The target is a reductase from Hypocreales, possibly a single domain of it: MPRKSTTPSFSEKDIPDLKGYVIIVTGGNSGIGYETSFQLAKRGARVYIGGRSIKRVEDAIDQMNQAHGAKLDIRFLRLDLNDLK

The starting binder is a nanobody (both chains are numbered sequentially): QVQLVESGGGVVQPGRSLRLSCAASGSISSIIIMGWYRQAPGKQRELVASISSKSGSTNYADSVKGRFTISRDNSKNTMYLQMNSLKPEDTAVYYCYAQVEIRPTPPRLIILGYWGQGTQVTVSS

Backbone model:
Amino acid sequence: MPRKSTTPSFSEKDIPDLKGYVIIVTGGNSGIGYETSFQLAKRGARVYIGGRSIKRVEDAIDQMNQAHGAKLDIRFLRLDLNDLK
Amino acid sequence: QVQLVESGGGVVQPGRSLRLSCAASGSISSIIIMGWYRQAPGKQRELVASISSKSGSTNYADSVKGRFTISRDNSKNTMYLQMNSLKPEDTAVYYCYAQVEIRPTPPRLIILGYWGQGTQVTVSS
């Protein structure tokens, strides 16, 4: 039985069910990070958007919730990138 | 850690082509997405194109669809942006970006972004 060549990833097109996952996304308030955060949360993950500015992250979360039409499990996490080292 | 080095920028006339390259080194097996952003003077940095490491799926900004092509050469760990039919509004610093996945303990994941230094593209007569 051949498998499909497309493998689950954090692209918006083919994300598996992620209930039970806890995912930190740095730079998740804009660009690729925003889309990754949005798609992961839509599949049931608890997503923490890591950053230094609560306002930019909260604006992004509000935008995602509006686009989805319901509240996603996305939260701000204050991070300095040095803390990840 | 992932290091990204861009090359291929320059000054060209409208209607001409350029090919940008981004060489990745370090912990490259953890890269899940690569892409190109650009920032023109006085504007916010914007996503131009992205490519998934596993599926090869691509996405493009509307302003570049049909003119730009993103691709990867996995044997060289290098991503390319072929820019055809260049316009003055394409003038910007172009940045390579890589998104890296770290799996410390399932079901936990960390997604990190890494940036290159940027390469200038100037389209003028």

All structures and effects on binding described here come from computer modelling, not from measurement.

## Design 1: L109V

L109V leaves predicted binding essentially unchanged. Position 109 is in CDR3, which runs alongside the target's strand from Y21 to T26. Leucine rests against target Y21 and I23 while its backbone hydrogen-bonds to V22 and I24. The pose shifts, but valine keeps all of this, so a smaller aliphatic side chain seems sufficient. The starting nanobody remains the parent, the design on which the next mutations are made.

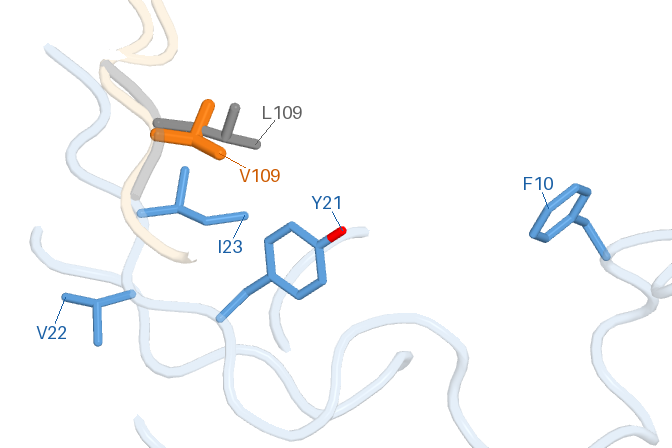
L109V near target F10, Y21, V22 and I23, with the old side chain in gray, the new one in orange and target residues in blue. These views use one predicted model apiece and draw its polar contacts as dashes; the discussion ignores those that don't recur across predictions.

## Design 2: G35R, L109I, I110V

Together, G35R, L109I and I110V are predicted to destabilize the complex severely. In the parent, G35 of CDR1 has no consistent target contact, L109 pairs with the strand, and I110 grazes target I24. The variant cannot be placed reliably, so its contacts are unknown. A large, charged arginine replacing glycine is the most drastic change and a plausible culprit, but it is not tested alone.

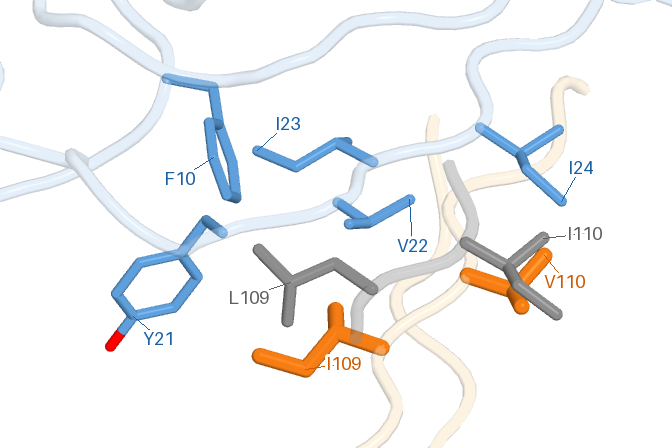
L109I and I110V overlaid on the parent's pose, near target F10 and Y21 to I24.

## Design 3: I32M, S50R, R108K

The variant with I32M, S50R and R108K is a poorer predicted binder. Originally, the binder's I32 (CDR1) contacts target F10, S50 (CDR2) lies against the target's own I32, and R108 (CDR3) just reaches V22. Again no trustworthy pose emerges. Arginine at 50 might crowd the hydrophobic target I32, though the other mutations could also be responsible.

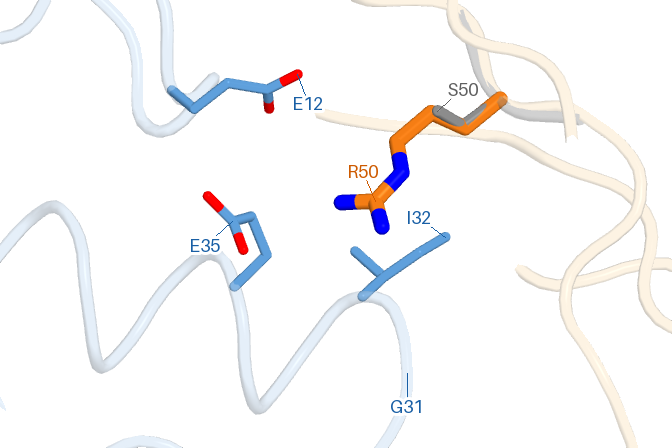
S50R overlaid on the parent's pose, near target E12, G31, I32 and E35.

## Design 4: R108V

R108V is computed to be favorable. Like arginine, valine only brushes target V22, but the pose shifts and binder I110 now settles against target I24. Valine's β-branched side chain favors an extended backbone, so it may help CDR3 pair with the strand. This becomes the parent.

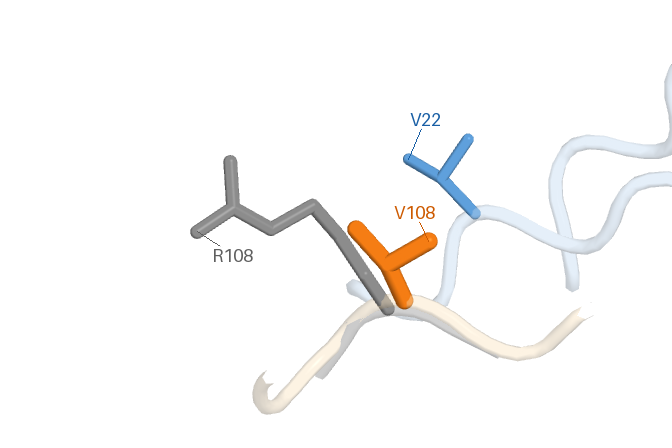
R108V beside target V22.

## Design 5: G35V, L112Y

Combining G35V with L112Y is predicted to destabilize the complex. Valine presses against target I32, which glycine hardly reached. Tyrosine at 112, in CDR3, keeps leucine's contact with target T26 and extends to L81 and L84. However, the pose moves, separating binder S50 from target I32 and removing binder Q99's packing against T36. The added bulk may gain contacts at the expense of the existing fit, and both mutations are dropped.

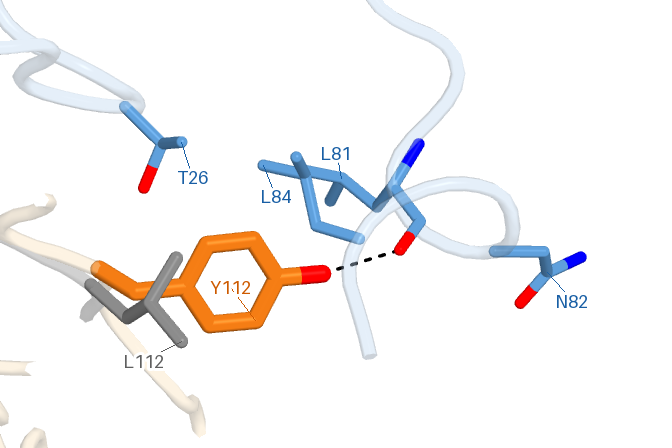
L112Y with target T26, L81, N82 and L84.

## Design 6: P107R

P107R gives a better predicted binder. This CDR3 proline sits against target G20 and Y21, where the strand begins. Arginine gives up that packing, preserves the backbone hydrogen bond with V22, and adds a hydrogen bond to the backbone of target K19. A long, flexible donor plausibly suits the exposed loop backbone here. R107 is carried forward.

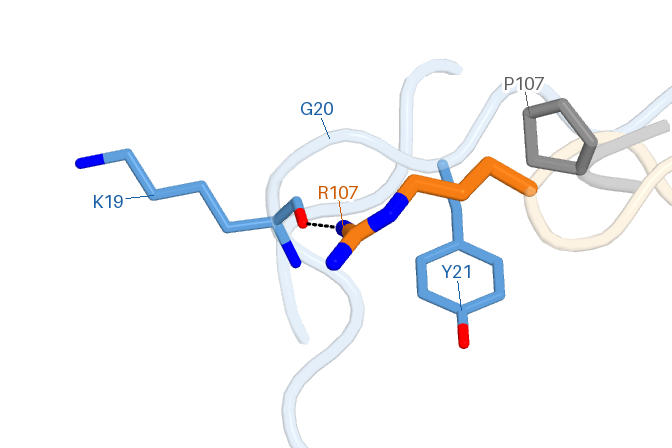
P107R with target K19, G20 and Y21.

## Design 7: I33L, N59S

The pair I33L and N59S is computed to be unfavorable. In CDR1, I33 touches both F10 and I32 of the target, whereas leucine retains only I32. In CDR2, serine loses asparagine's faint contacts with target T6, T7 and S9. Binder Q99 also swaps its packing from T36 to target I32. Isoleucine's shape may fit better at 33, but the mutations are not separated, and the parent stays.

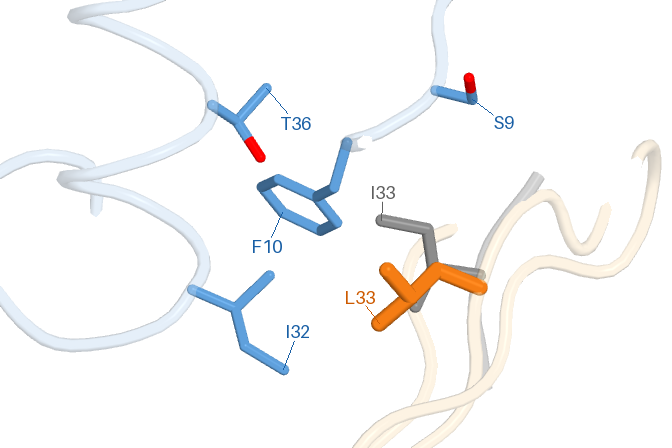
I33L among target S9, F10, I32 and T36.

## Design 8: R107Y

With R107Y, the nanobody is a much poorer predicted binder. Tyrosine lies against target Y21 and maintains the backbone bond with V22, but the hydrogen bond to K19 disappears. Since proline also packed against Y21 and fared worse than arginine, the polar interaction appears more valuable than ring packing here. R107 is retained.

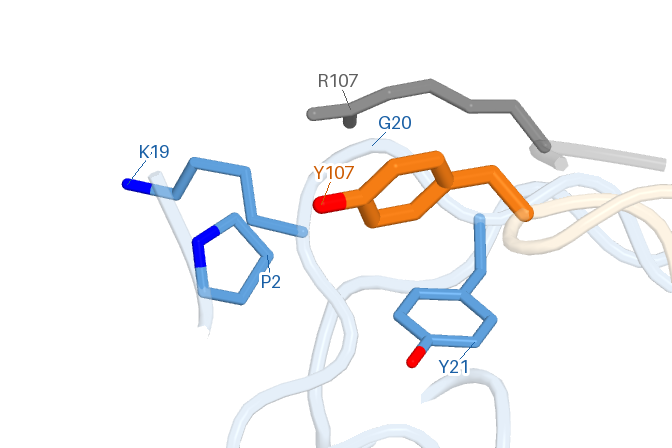
R107Y with target P2, K19, G20 and Y21.

## Design 9: P106R, L109I

P106R and L109I together are predicted to stabilize the complex. At 106 in CDR3, arginine skims target Y21 just as proline did, and I109 reproduces leucine's side-chain and backbone contacts. The pose shifts, and binder I33 loses target F10. These contacts do not explain the gain, although removing a proline and adding a β-branched residue could ease strand pairing. Both mutations enter the parent.

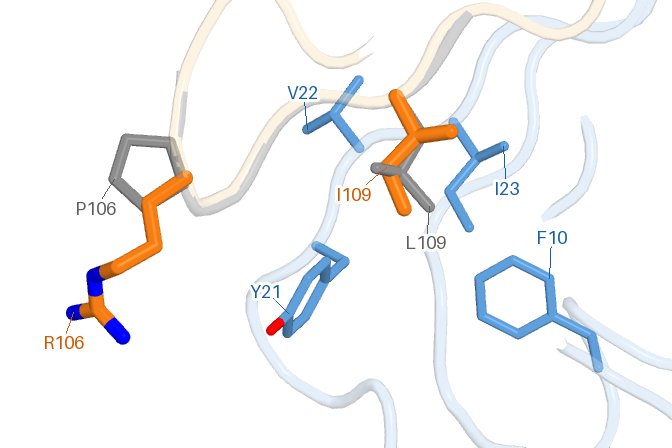
L109I and P106R near target F10, Y21, V22 and I23.

## Design 10: S53Y, N59W

Predicted binding is about the same with S53Y and N59W, both in CDR2. Neither serine nor tyrosine at 53 engages the target consistently. Tryptophan replaces N59's glancing contacts along target R3 to T6 with packing against T7 and P8, and binder I33 regains F10. This N-terminal stretch may be too mobile to reward extra contact. Neither mutation is kept.

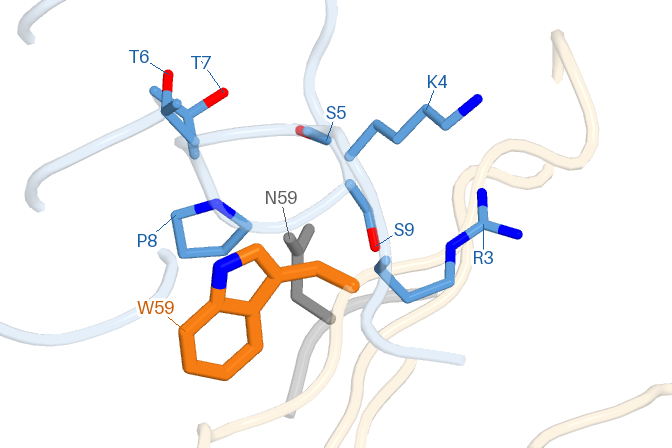
N59W alongside target residues R3 to S9.

## Design 11: S55I

S55I is computed to be roughly neutral. The CDR2 serine has no lasting contact, while isoleucine reaches target S11 in a shifted pose that also restores binder I33's contact with F10. A small polar residue like S11 probably offers isoleucine little hydrophobic surface to bury. The parent is unchanged.

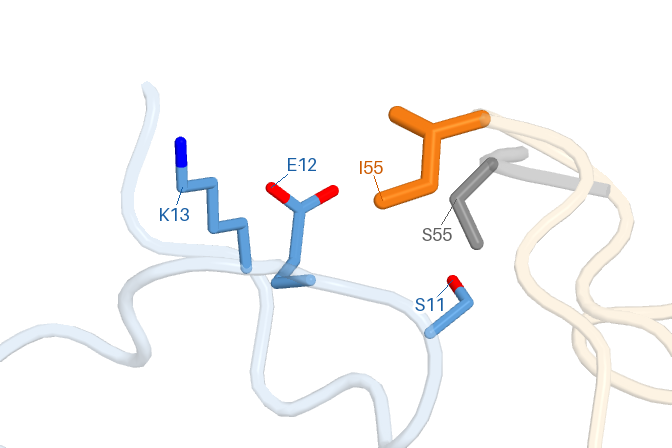
S55I near target S11, E12 and K13.

## Design 12: R103P

The CDR3 mutation R103P is predicted to destabilize the complex. Arginine lightly touches target Y21, and proline instead grazes R3. The pose shifts and adds packing of binder Y37, R107 and I110 against target G31, G20 and I24, respectively. The contacts therefore do not account for the loss; proline may restrict the loop unfavorably. R103 stays.

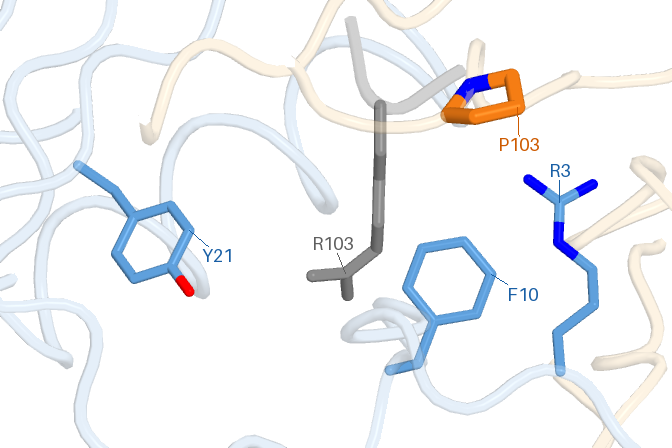
R103P with target R3, F10 and Y21.

## Design 13: S55I, I110L, I111L

The combination of S55I, I110L and I111L is computed to be favorable. This time I55, like serine, makes no consistent contact. L110 sits firmly against target I24, which isoleucine only grazed in the parent. In the next CDR3 position, L111 preserves the packing with target I23 and V25 and the backbone pairing with I24 and T26, but loses a further hydrogen bond to T26. Binder Q99 no longer packs against T36.

Because S55I alone was neutral, the leucines are the likelier source of the gain, perhaps by fitting the hydrophobic strand better. All three mutations are carried forward.

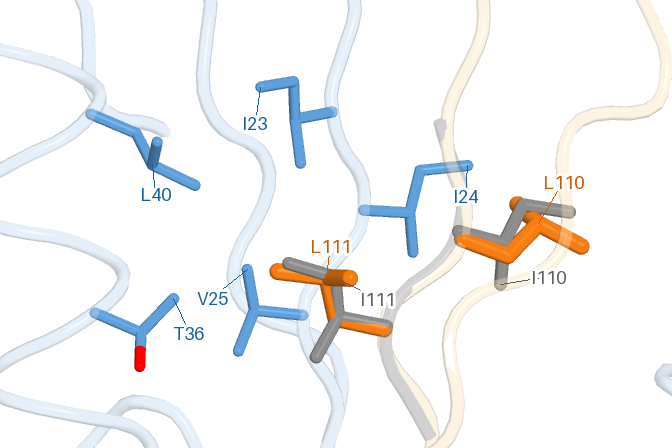
I111L and I110L with target I23, I24, V25, T36 and L40.

## Design 14: R103P

On the new parent, R103P again yields a poorer predicted binder. Arginine's slight contact with target Y21 is lost, and proline finds no stable partner. Binder R107 gains packing with G20 and L111 recovers the extra hydrogen bond to T26, yet these do not compensate. The repeated result suggests a cost in loop shape or charge, so the mutation is discarded.

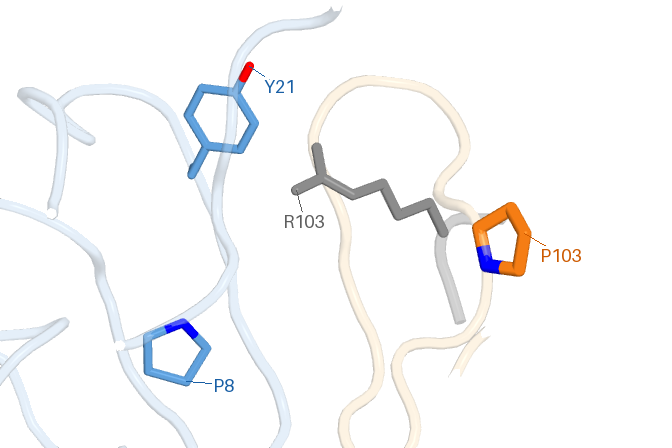
R103P near target P8 and Y21.

## Design 15: N59P

N59P makes no appreciable difference to predicted binding. In this parent, N59 has no persistent target contact, and neither does proline, despite a shift in pose. The position seems peripheral enough to tolerate a rigid residue, and the parent stands.

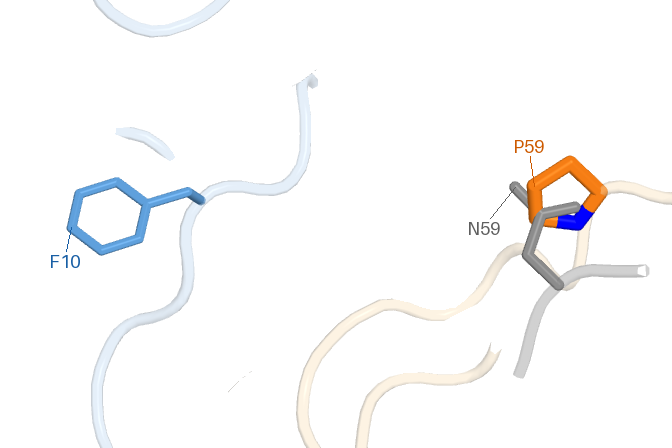
N59P with target F10.

## Design 16: N59M

N59M is likewise computed to be neutral. Methionine is longer and more hydrophobic than asparagine but also stays clear of the target, reinforcing the impression that position 59 contributes little. It is not adopted.

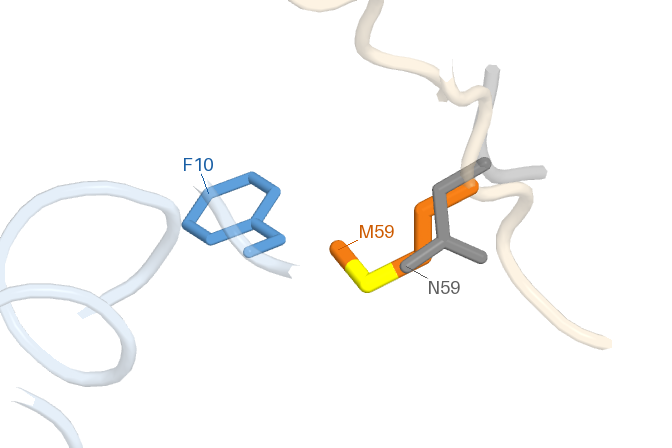
N59M with target F10.

## The resulting nanobody

Design 13 is the best overall, with a confidently modelled interface and far better predicted binding than the start. It carries S55I, P106R, P107R, R108V, L109I, I110L and I111L.

Its sequence is: QVQLVESGGGVVQPGRSLRLSCAASGSISSIIIMGWYRQAPGKQRELVASISSKIGSTNYADSVKGRFTISRDNSKNTMYLQMNSLKPEDTAVYYCYAQVEIRPTRRVILLLGYWGQGTQVTVSS

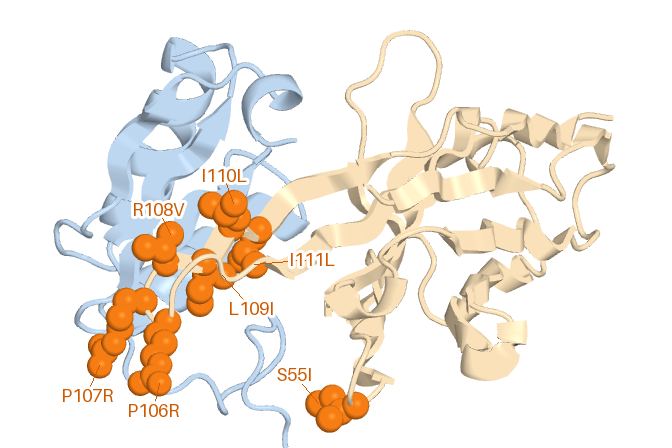
The final complex, with the target in pale blue, the binder in pale orange and side chains that differ from the start as orange spheres.

## What the predictions favor

The models favor a CDR3 that pairs backbone to backbone with target V22, I24 and T26, through binder positions 107, 109 and 111, with G113 also bonding to T26. They prefer arginine at 107, reaching the K19 backbone, followed by aliphatic residues: valine at 108, isoleucine at 109 against Y21 and I23, leucine at 110 against I24, and leucine at 111 against I23 and V25. The choices at 109 to 111, like R106, improve predicted binding as parts of combinations.

A second patch surrounds target I32 with binder I33, Y37, L47, S50 and Y97. I33 also reaches F10, and Y37 hydrogen-bonds to the target I32 backbone. The predictions favor preserving this largely hydrophobic and aromatic cradle and keeping positions 35 and 50 small, although that evidence comes only from combined mutations. They argue against tyrosine at 107 and proline at 103, and show little benefit from extra CDR2 contacts with the target's N-terminal stretch.